How does an antibody grip a surface crowded with charges that water already solvates well? The site on our target, UniProt protein B9LUV3, is mostly helical and rich in aspartate and glutamate, with arginines and small nonpolar patches among them.

Target: MVSLGLVVARFNDSVTEPMAEAAREAATDRDAVIVDEVSVPGAYDSPLAADRLARRDDVDAVAVVGAIVTGDTDHDHVIASATADKLTQVSLDRDTPVTFGVSGPGMSGAEARERIDKGADAAEAAIDLADELD

Starting antibody Fv: VH: QVQLVQSGAEVKKPGASVKVSCKGSGYTFTKYWMHWVRQAPGQRLEWIGEIYPGDSDTYYNQKFKGRVTLTVDISASTAYMELSSLRSEDTAVYYCARGRWVYHTGSYMDVWGQGTLVTVSS VL: DVVMTQSPLSLPVTPGEPASISCRSSQSLLHSRGNTYLSWYLQKPGQSPQLLIYGISNRFSGVPDRFSGSGSGTDFTLKISRVEAEDVGVYYCMQGTHYPYTFGQGTKVEIK

This is the structural model for those sequences.
Amino acid sequence: MVSLGLVVARFNDSVTEPMAEAAREAATDRDAVIVDEVSVPGAYDSPLAADRLARRDDVDAVAVVGAIVTGDTDHDHVIASATADKLTQVSLDRDTPVTFGVSGPGMSGAEARERIDKGADAAEAAIDLADELD
Amino acid sequence: QVQLVQSGAEVKKPGASVKVSCKGSGYTFTKYWMHWVRQAPGQRLEWIGEIYPGDSDTYYNQKFKGRVTLTVDISASTAYMELSSLRSEDTAVYYCARGRWVYHTGSYMDVWGQGTLVTVSS
Amino acid sequence: DVVMTQSPLSLPVTPGEPASISCRSSQSLLHSRGNTYLSWYLQKPGQSPQLLIYGISNRFSGVPDRFSGSGSGTDFTLKISRVEAEDVGVYYCMQGTHYPYTFGQGTKVEIK
């Protein structure tokens, strides 16, 4: 049974709240347990929360869900890349899987709903990595 | 009690614009989607778009692209729909409707305004 | 756009008898990970629409248990186990799986 930490960004909660719901359902479907959930203001703030969770002995992996929306798509991609880089560093430093389900600006209705599924994908990837690398 | 109260009926000429208001009360305005739906006489319901007041996330039916703008005034708990370049086929009752998006069950519209008749005639 | 087709378009019923309304979509309403976003609304004469059923089969708060929804994929059904006089009006299905959201043409239920 994988013990999962979950980090949820509050920014753009029209997206991130459903993403967190999707992540929790995915964990339940895999018989994993979310042992703690940390809320942060935005996705850019997630590396510190992920680091704190990854330090815990009772956390096997961390999933991060967030949205990065500024209205400038080039700037949004830079912020997303920087966040992903720091989350990868946390994973390597703590020898703990850290996955990042991030939603950027939606371009269409189909793309908007696809963003929600990234929450479930992040949780499943974290569980898969915890199982594989144990 | 959750209520949505819309602005009154409007008569417009082709080419004009209309702005319909929808005031919400009895709930946290920023935590629910606001949908706009219209119904031409004797026709089915037609979804126009939705806006989330908490972060202004907005989606439009592409049929109305470039003609419709959804906005909110959070301090007044009021949503607005503006439709420009009006044509006679835009004659309809326009509804606002509150909804949530839930991952397992999707979007649904649980409280509806009373409707606003917009008549477009020359 | 996803086309929603209701059958029948007119449904005269005798009070106390069951009624069944079909709703068919032009493409699958199954979203990734198995969720399906279909809802049913009733528009009583002279009123705004009101929500009956969401997520195929979930009754909204205050909706009588004589209403039930079922279906999957492209085929969905609303059933009324015993029609009452207050159930008259136009019933609409709506899909919320694909943008734009689309409604069926409506089924007018009336007492014969």
């Amino acid at each position: 049974m994988v013990s999962l930490g979950l980090v949820v960004a509050r920014f753009n909660d029209s997206v991130t709240e459903p993403m967190a719901e999707a992540a929790r359902e995915a964990a339940t479907d895999r018989d994993a347990v979310i042992v703690d959930e940390v809320s942060v203001p935005g996705a850019y703030d997630s590396p510190l929360a992920a680091d704190r969770l990854a330090r815990r002995d009772d956390v096997d992996a961390v999933a991060v869900v967030g949205a990065i929306v500024t209205g400038d798509t080039d700037h949004d991609h830079v912020i997303a890349s920087a966040t992903a880089d720091k989350l990868t560093q946390v994973s390597l430093d703590r020898d703990t899987p850290v996955t990042f389900g991030v939603s950027g600006p939606g371009m269409s209705g189909a793309e908007a709903r696809e963003r929600i599924d990234k929450g479930a994908d992040a949780a499943e990837a974290a569980i898969d990595l915890a199982d594989e690398l144990d | 009690q959750v209520q949505l109260v819309q602005s009154g009926a409007e008569v417009k000429k082709p080419g004009a614009s209309v702005k319909v208001s929808c005031k919400g009360s009895g709930y946290t305005f920023t935590k629910y989607w606001m949908h706009w739906v219209r119904q031409a006489p004797g026709q089915r319901l037609e979804w126009i778009g939705e806006i989330y007041p908490g972060d202004s996330d907005t989606y439009y039916n592409q049929k109305f692209k470039g003609r419709v703008t959804l906005t909110v005034d959070i301090s007044a708990s009021t949503a607005y729909m503006e439709l420009s370049s009006l044509r006679s086929e835009d004659t309809a009752v326009y509804y606002c409707a509150r909804g949530r998006w839930v991952y397992h069950t999707g979007s649904y519209m649980d409280v509806w305004g009373q409707g606003t008749l917009v008549t477009v005639s020359s | 756009d996803v086309v929603m087709t209701q059958s029948p378009l007119s449904l005269p019923v005798t009070p106390g008898e069951p009624a069944s309304i079909s709703c068919r979509s032009s493409q699958s309403l199954l979203h990734s990970r198995g969720n399906t976003y279909l809802s049913w609304y009733l528009q009583k004469p002279g009123q705004s629409p009101q929500l009956l059923i969401y997520g195929i089969s979930n009754r909204f708060s205050g909706v009588p248990d004589r209403f039930s929804g079922s279906g999957s994929g492209t085929d969905f059904t609303l059933k009324i186990s015993r029609v009452e006089a207050e159930d008259v009006g136009v019933y609409y299905c709506m899909q919320g799986t694909h943008y734009p959201y689309t409604f069926g043409q409506g089924t007018k239920v009336e007492i014969k």

All structures and binding effects here come from computation rather than experiment. Numbering is sequential along each chain. Antibody residues are marked heavy or light, and the rest are the target's. Each mutant is built on the running best and compared with it, and only improvements carry forward.

What happens on changing heavy tryptophan 33 to leucine, where the indole rests against target Ser14?

Result: Predicted affinity decreases sharply. No reliable binding arrangement emerges, suggesting that leucine cannot replace the broad ring's support.

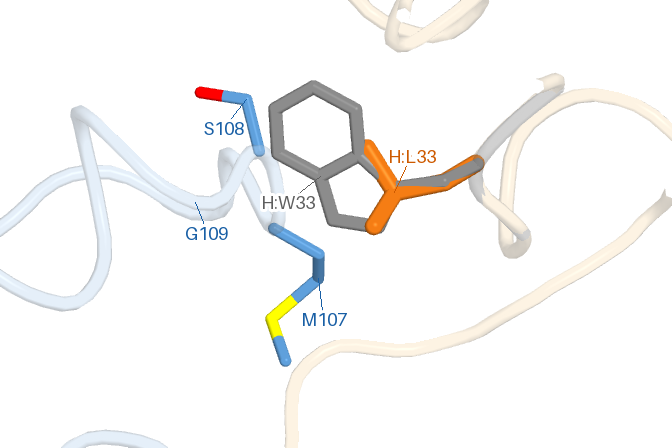
Heavy tryptophan 33 (gray, overlaid from the old binder on the new pose) to leucine (orange), with target Met107, Ser108 and Gly109 in blue. The close-ups each come from a single predicted structure, whose polar contacts are dashed; the text goes by what most predictions agree on, which may be fewer bonds.

Light His31 packs against Arg113, while light Tyr99 hydrogen-bonds to it and touches Gly109. What of light histidine 31 to tyrosine with light tyrosine 99 to glutamine?

Result: Predicted affinity is essentially unchanged. Light Tyr31 adds Asp117 packing and a bond to the Arg113 backbone, but light Gln99 keeps only Gly109, so gains may offset losses.

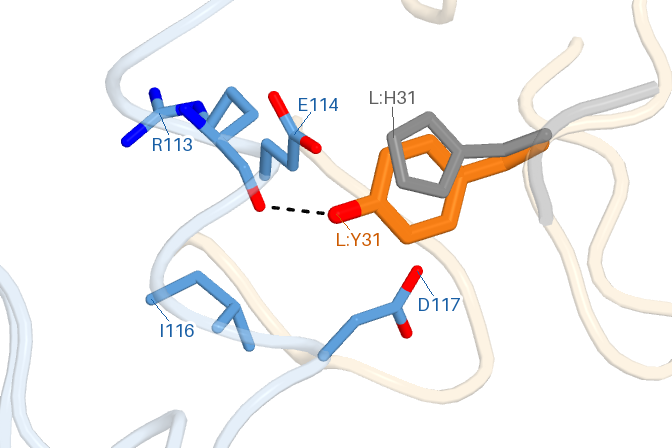
Light histidine 31 to tyrosine, with target Arg113 and Asp117.

Heavy His104 hydrogen-bonds to Glu25. How does heavy histidine 104 to lysine fare?

Result: Predicted affinity increases, making this the running best. The lysine lies against Glu25. No salt bridge appears, but a full positive charge probably suits these acidic surroundings.

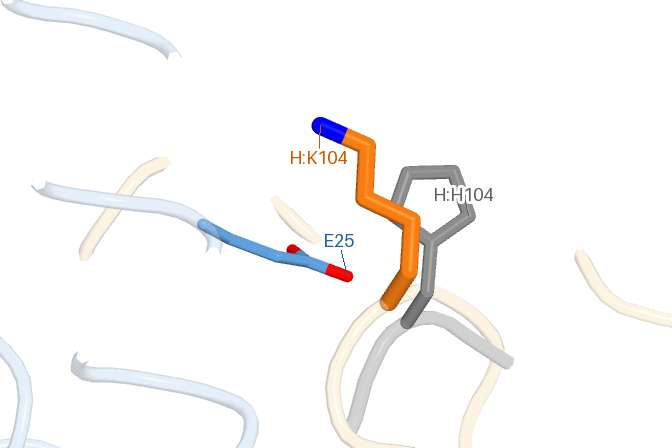
Heavy histidine 104 to lysine, with target Glu25.

Light Ser32 hydrogen-bonds to Asp117, and heavy Ser107 has no stable target partner. What about light serine 32 to lysine with heavy serine 107 to aspartate?

Result: The pair is computed to be neutral. Light Lys32 touches Asp117 and forms a salt bridge with Asp121, while heavy Asp107 grazes Arg113. The bridge may merely repay the lost hydrogen bond.

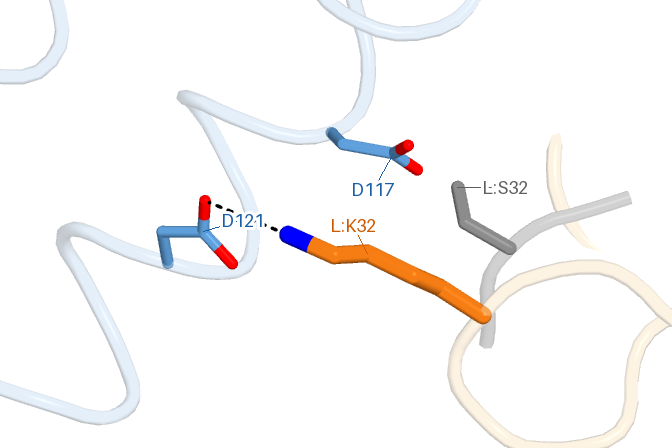
Light serine 32 to lysine, with target Asp117 and Asp121.

What follows from heavy glycine 99 to aspartate, heavy valine 102 to threonine and light histidine 31 to tyrosine? The glycine makes no lasting contact, the valine grazes Glu21, and the histidine meets Arg113.

Result: Predicted affinity hardly moves. Light Tyr31 again reaches Asp117 and the Arg113 backbone, while neither heavy mutation gains a partner. Extra contacts need not bring a net gain.

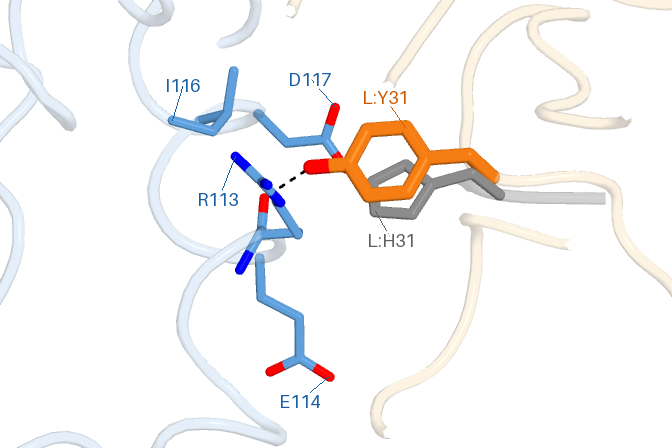
Light histidine 31 to tyrosine, with target Arg113, Glu114 and Asp117.

Light Arg33 forms salt bridges with Asp121 and Glu124, and light Tyr99 engages Gly109 and Arg113. What do light arginine 33 to histidine and light tyrosine 99 to methionine do?

Result: Together they are expected to neither help nor hurt. Light His33 hydrogen-bonds to both acids, perhaps an adequate substitute. Light Met99 retains only Gly109.

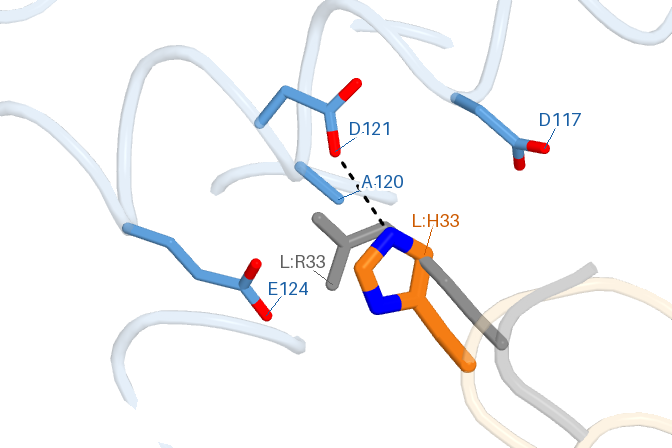
Light arginine 33 to histidine, with target Ala120, Asp121 and Glu124.

What if that same ring grows, light tyrosine 99 to tryptophan, alongside light arginine 59 to threonine at a position without steady contact?

Result: Predicted affinity stays level. The indole spreads across Ser108, Gly109, Ala112 and Arg113, possibly just offsetting the lost Arg113 hydrogen bond. Light Thr59 finds no partner.

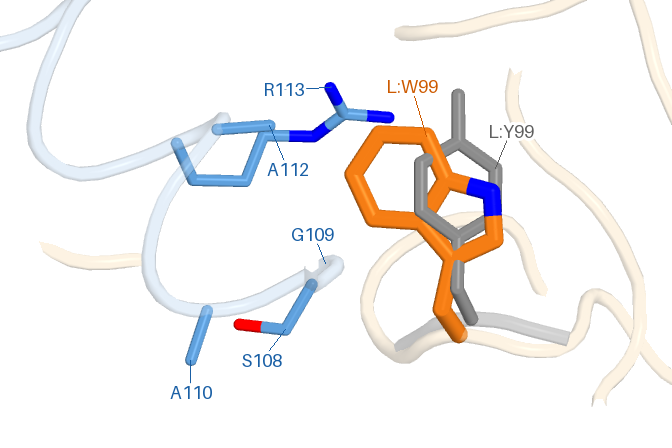
Light tyrosine 99 to tryptophan, with target Ser108, Gly109, Ala112 and Arg113.

How do light histidine 31 to tyrosine, light asparagine 35 to lysine and light arginine 59 to threonine combine? Only the histidine starts with a steady partner, Arg113.

Result: This mutant is computed to be slightly favorable, and all three mutations carry forward. Light Tyr31 bonds to the Glu114 backbone, and light Lys35 forms a salt bridge with Glu25. That bridge is a plausible contributor, though no mutant isolates it.

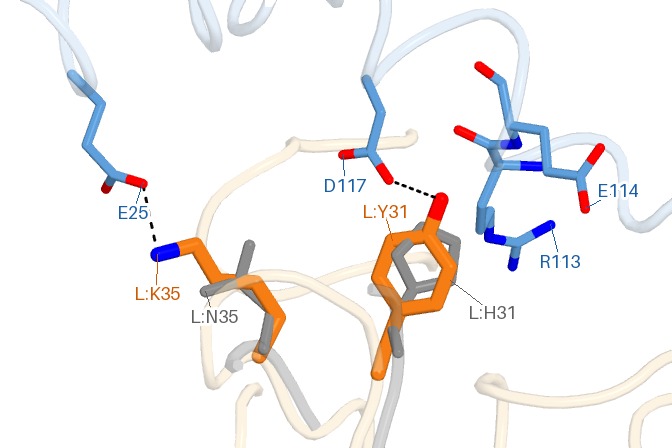
Light histidine 31 to tyrosine and light asparagine 35 to lysine, with target Glu25, Arg113 and Glu114.

What comes of light lysine 35 to asparagine at the Glu25 bridge, heavy valine 102 to threonine beside Glu21, and light tyrosine 99 to tryptophan against Arg113?

Result: Little changes in predicted affinity. The bridge disappears, but light Trp99 bonds to the Gly109 backbone and covers Gly109, Ala110 and Arg113, which may compensate.

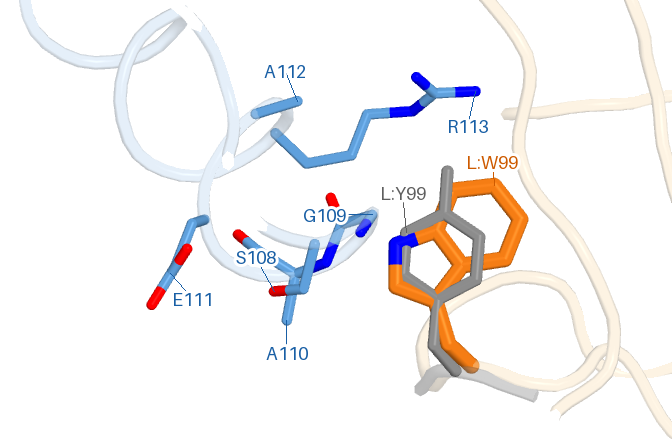
Light tyrosine 99 to tryptophan, with target Gly109, Ala110 and Arg113.

And if light lysine 35 to asparagine and heavy valine 102 to threonine instead accompany light threonine 59 to arginine, at a position lacking target contact?

Result: Predicted affinity decreases. The Glu25 bridge goes, and no mutated residue gains a partner. Heavy Tyr103 also releases Glu21, so several losses may contribute.

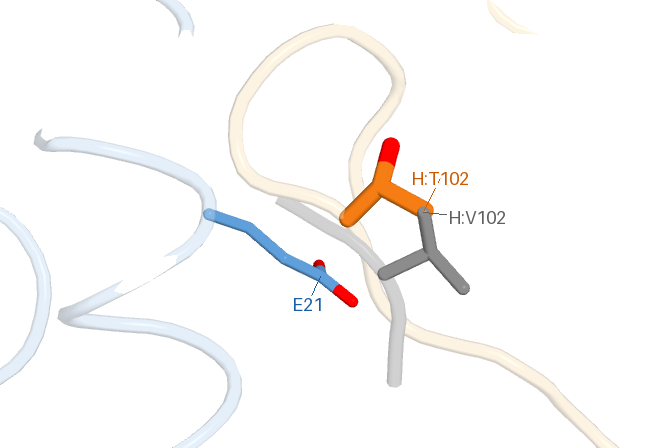
Heavy valine 102 to threonine, with target Glu21.

Heavy Gly54 has no regular target partner. What does heavy glycine 54 to tyrosine do alongside the same light lysine 35 to asparagine and light threonine 59 to arginine?

Result: The combination is expected to hurt greatly, and its placement on the target is unreliable. A bulky ring may distort the loop facing Asn12 and Asp13, but its effect cannot be separated from the two reversions.

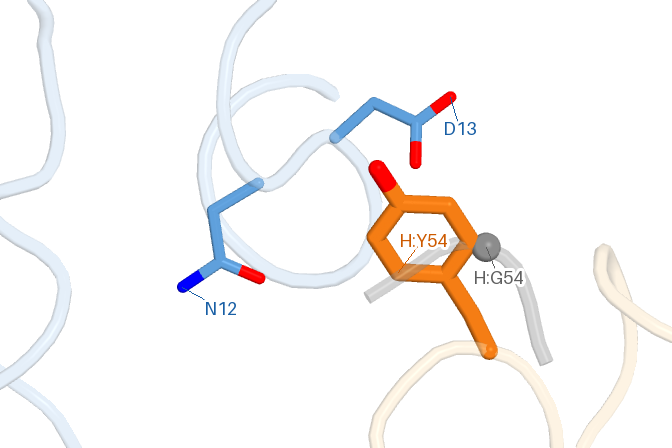
Heavy glycine 54 to tyrosine, with target Asn12 and Asp13.

Heavy Asp57 hydrogen-bonds to Ser14, heavy Val102 grazes Glu21, and light Ser39 lacks a steady partner. What about heavy aspartate 57 to glutamate, heavy valine 102 to threonine and light serine 39 to asparagine?

Result: The trio is computed to be favorable and joins the running best. Heavy Glu57 bonds to Asn12 and forms a salt bridge with Arg115, while the other two gain no contacts. Glutamate's longer reach is a likely, though unisolated, explanation.

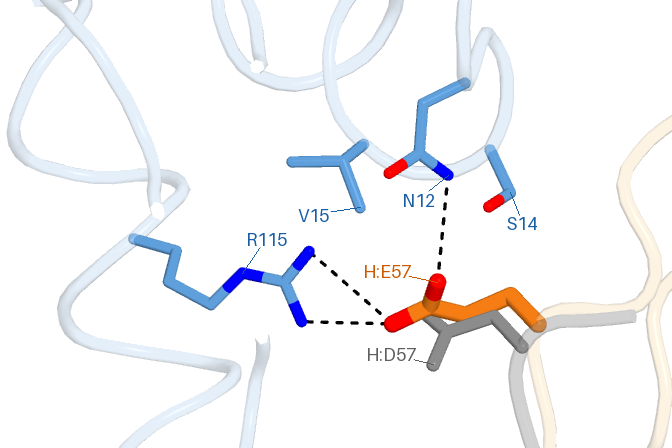
Heavy aspartate 57 to glutamate, with target Asn12, Ser14 and Arg115.

Heavy Lys104 now bonds to Glu21 through its own backbone. How does heavy lysine 104 to arginine compare?

Result: Predicted affinity is about the same. The backbone bond persists, and either positive side chain appears to serve.

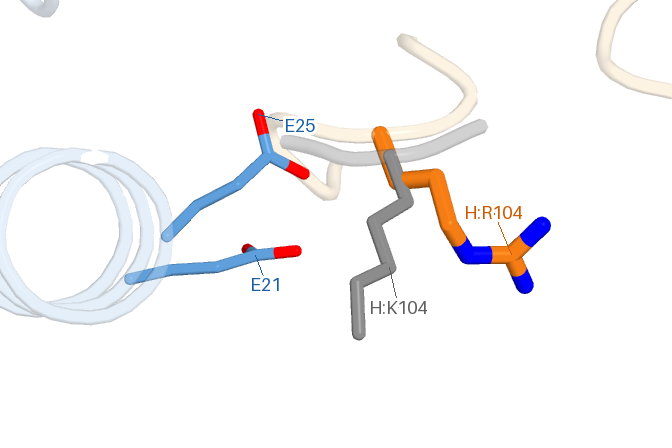
Heavy lysine 104 to arginine, with target Glu21 and Glu25.

Light Tyr31 now bonds to Asp117 and the Arg113 backbone, light Gly96 grazes Arg113, and heavy Arg100 has no lasting contact. What of light tyrosine 31 to tryptophan, light glycine 96 to serine and heavy arginine 100 to tyrosine?

Result: The computed effect is negligible. Light Trp31 keeps an Asp117 bond and the light Ser96 backbone bonds to Arg113, but heavy Asp55 and heavy Glu57 lose their Asn12 bonds, perhaps cancelling any gain.

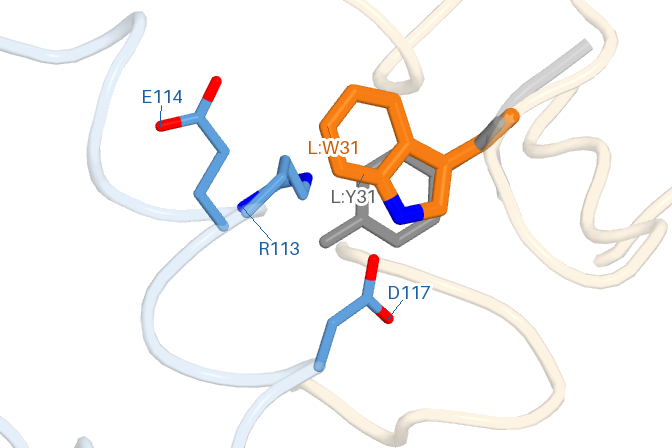
Light tyrosine 31 to tryptophan, with target Arg113, Glu114 and Asp117.

What does light tyrosine 31 to phenylalanine do alone, removing the hydroxyl beside Arg113 and Asp117?

Result: Predicted affinity holds steady. Only the Arg113 packing remains, suggesting that the hydrogen bonds barely repay the cost of displacing water.

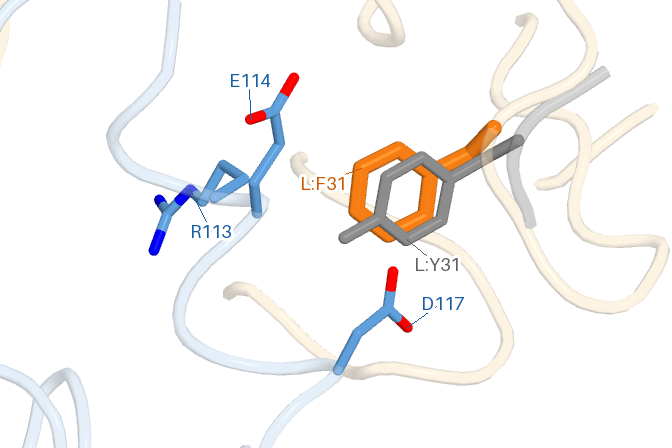
Light tyrosine 31 to phenylalanine, with target Arg113 and Asp117.

The overall best carries heavy Glu57, Thr102 and Lys104 with light Tyr31, Lys35, Asn39 and Thr59. Its predicted affinity increases greatly over the start, with moderate confidence in the modelled interface.

Final Fv: VH: QVQLVQSGAEVKKPGASVKVSCKGSGYTFTKYWMHWVRQAPGQRLEWIGEIYPGDSETYYNQKFKGRVTLTVDISASTAYMELSSLRSEDTAVYYCARGRWTYKTGSYMDVWGQGTLVTVSS VL: DVVMTQSPLSLPVTPGEPASISCRSSQSLLYSRGKTYLNWYLQKPGQSPQLLIYGISNTFSGVPDRFSGSGSGTDFTLKISRVEAEDVGVYYCMQGTHYPYTFGQGTKVEIK

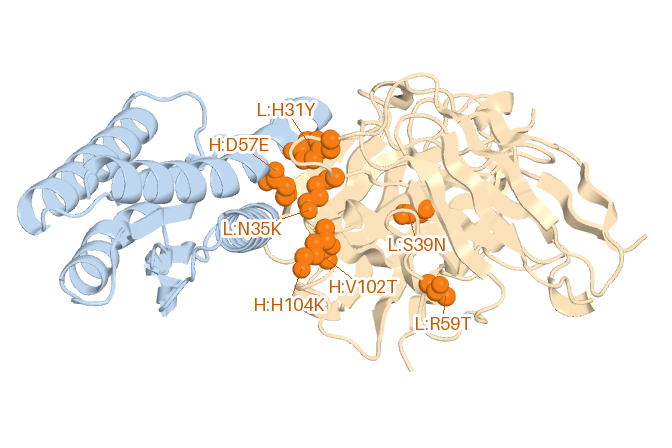
The final complex, with the target pale blue, the antibody pale orange and the mutated side chains as orange spheres.

What, then, does this target want? The predictions favor an aromatic core: heavy Trp33 and Tyr52 at Ser14, heavy Trp101 over Pro18, Arg113 and Ile116, and heavy Tyr103 along Glu21, Ala22 and Glu25. Around it they favor complementary charge, most clearly a positive side chain at heavy 104, and more tentatively light Lys35 facing Glu25 and heavy Glu57 reaching Arg115. Hydrogen-bond donors at light 32 and 33 suit Asp117, Asp121 and Glu124, while light 31 accepts several aromatic rings and light 99 is more permissive still. The predictions argue against shrinking heavy Trp33 to leucine and, less certainly, against adding bulk at heavy 54 or giving up the Glu25 bridge without compensation.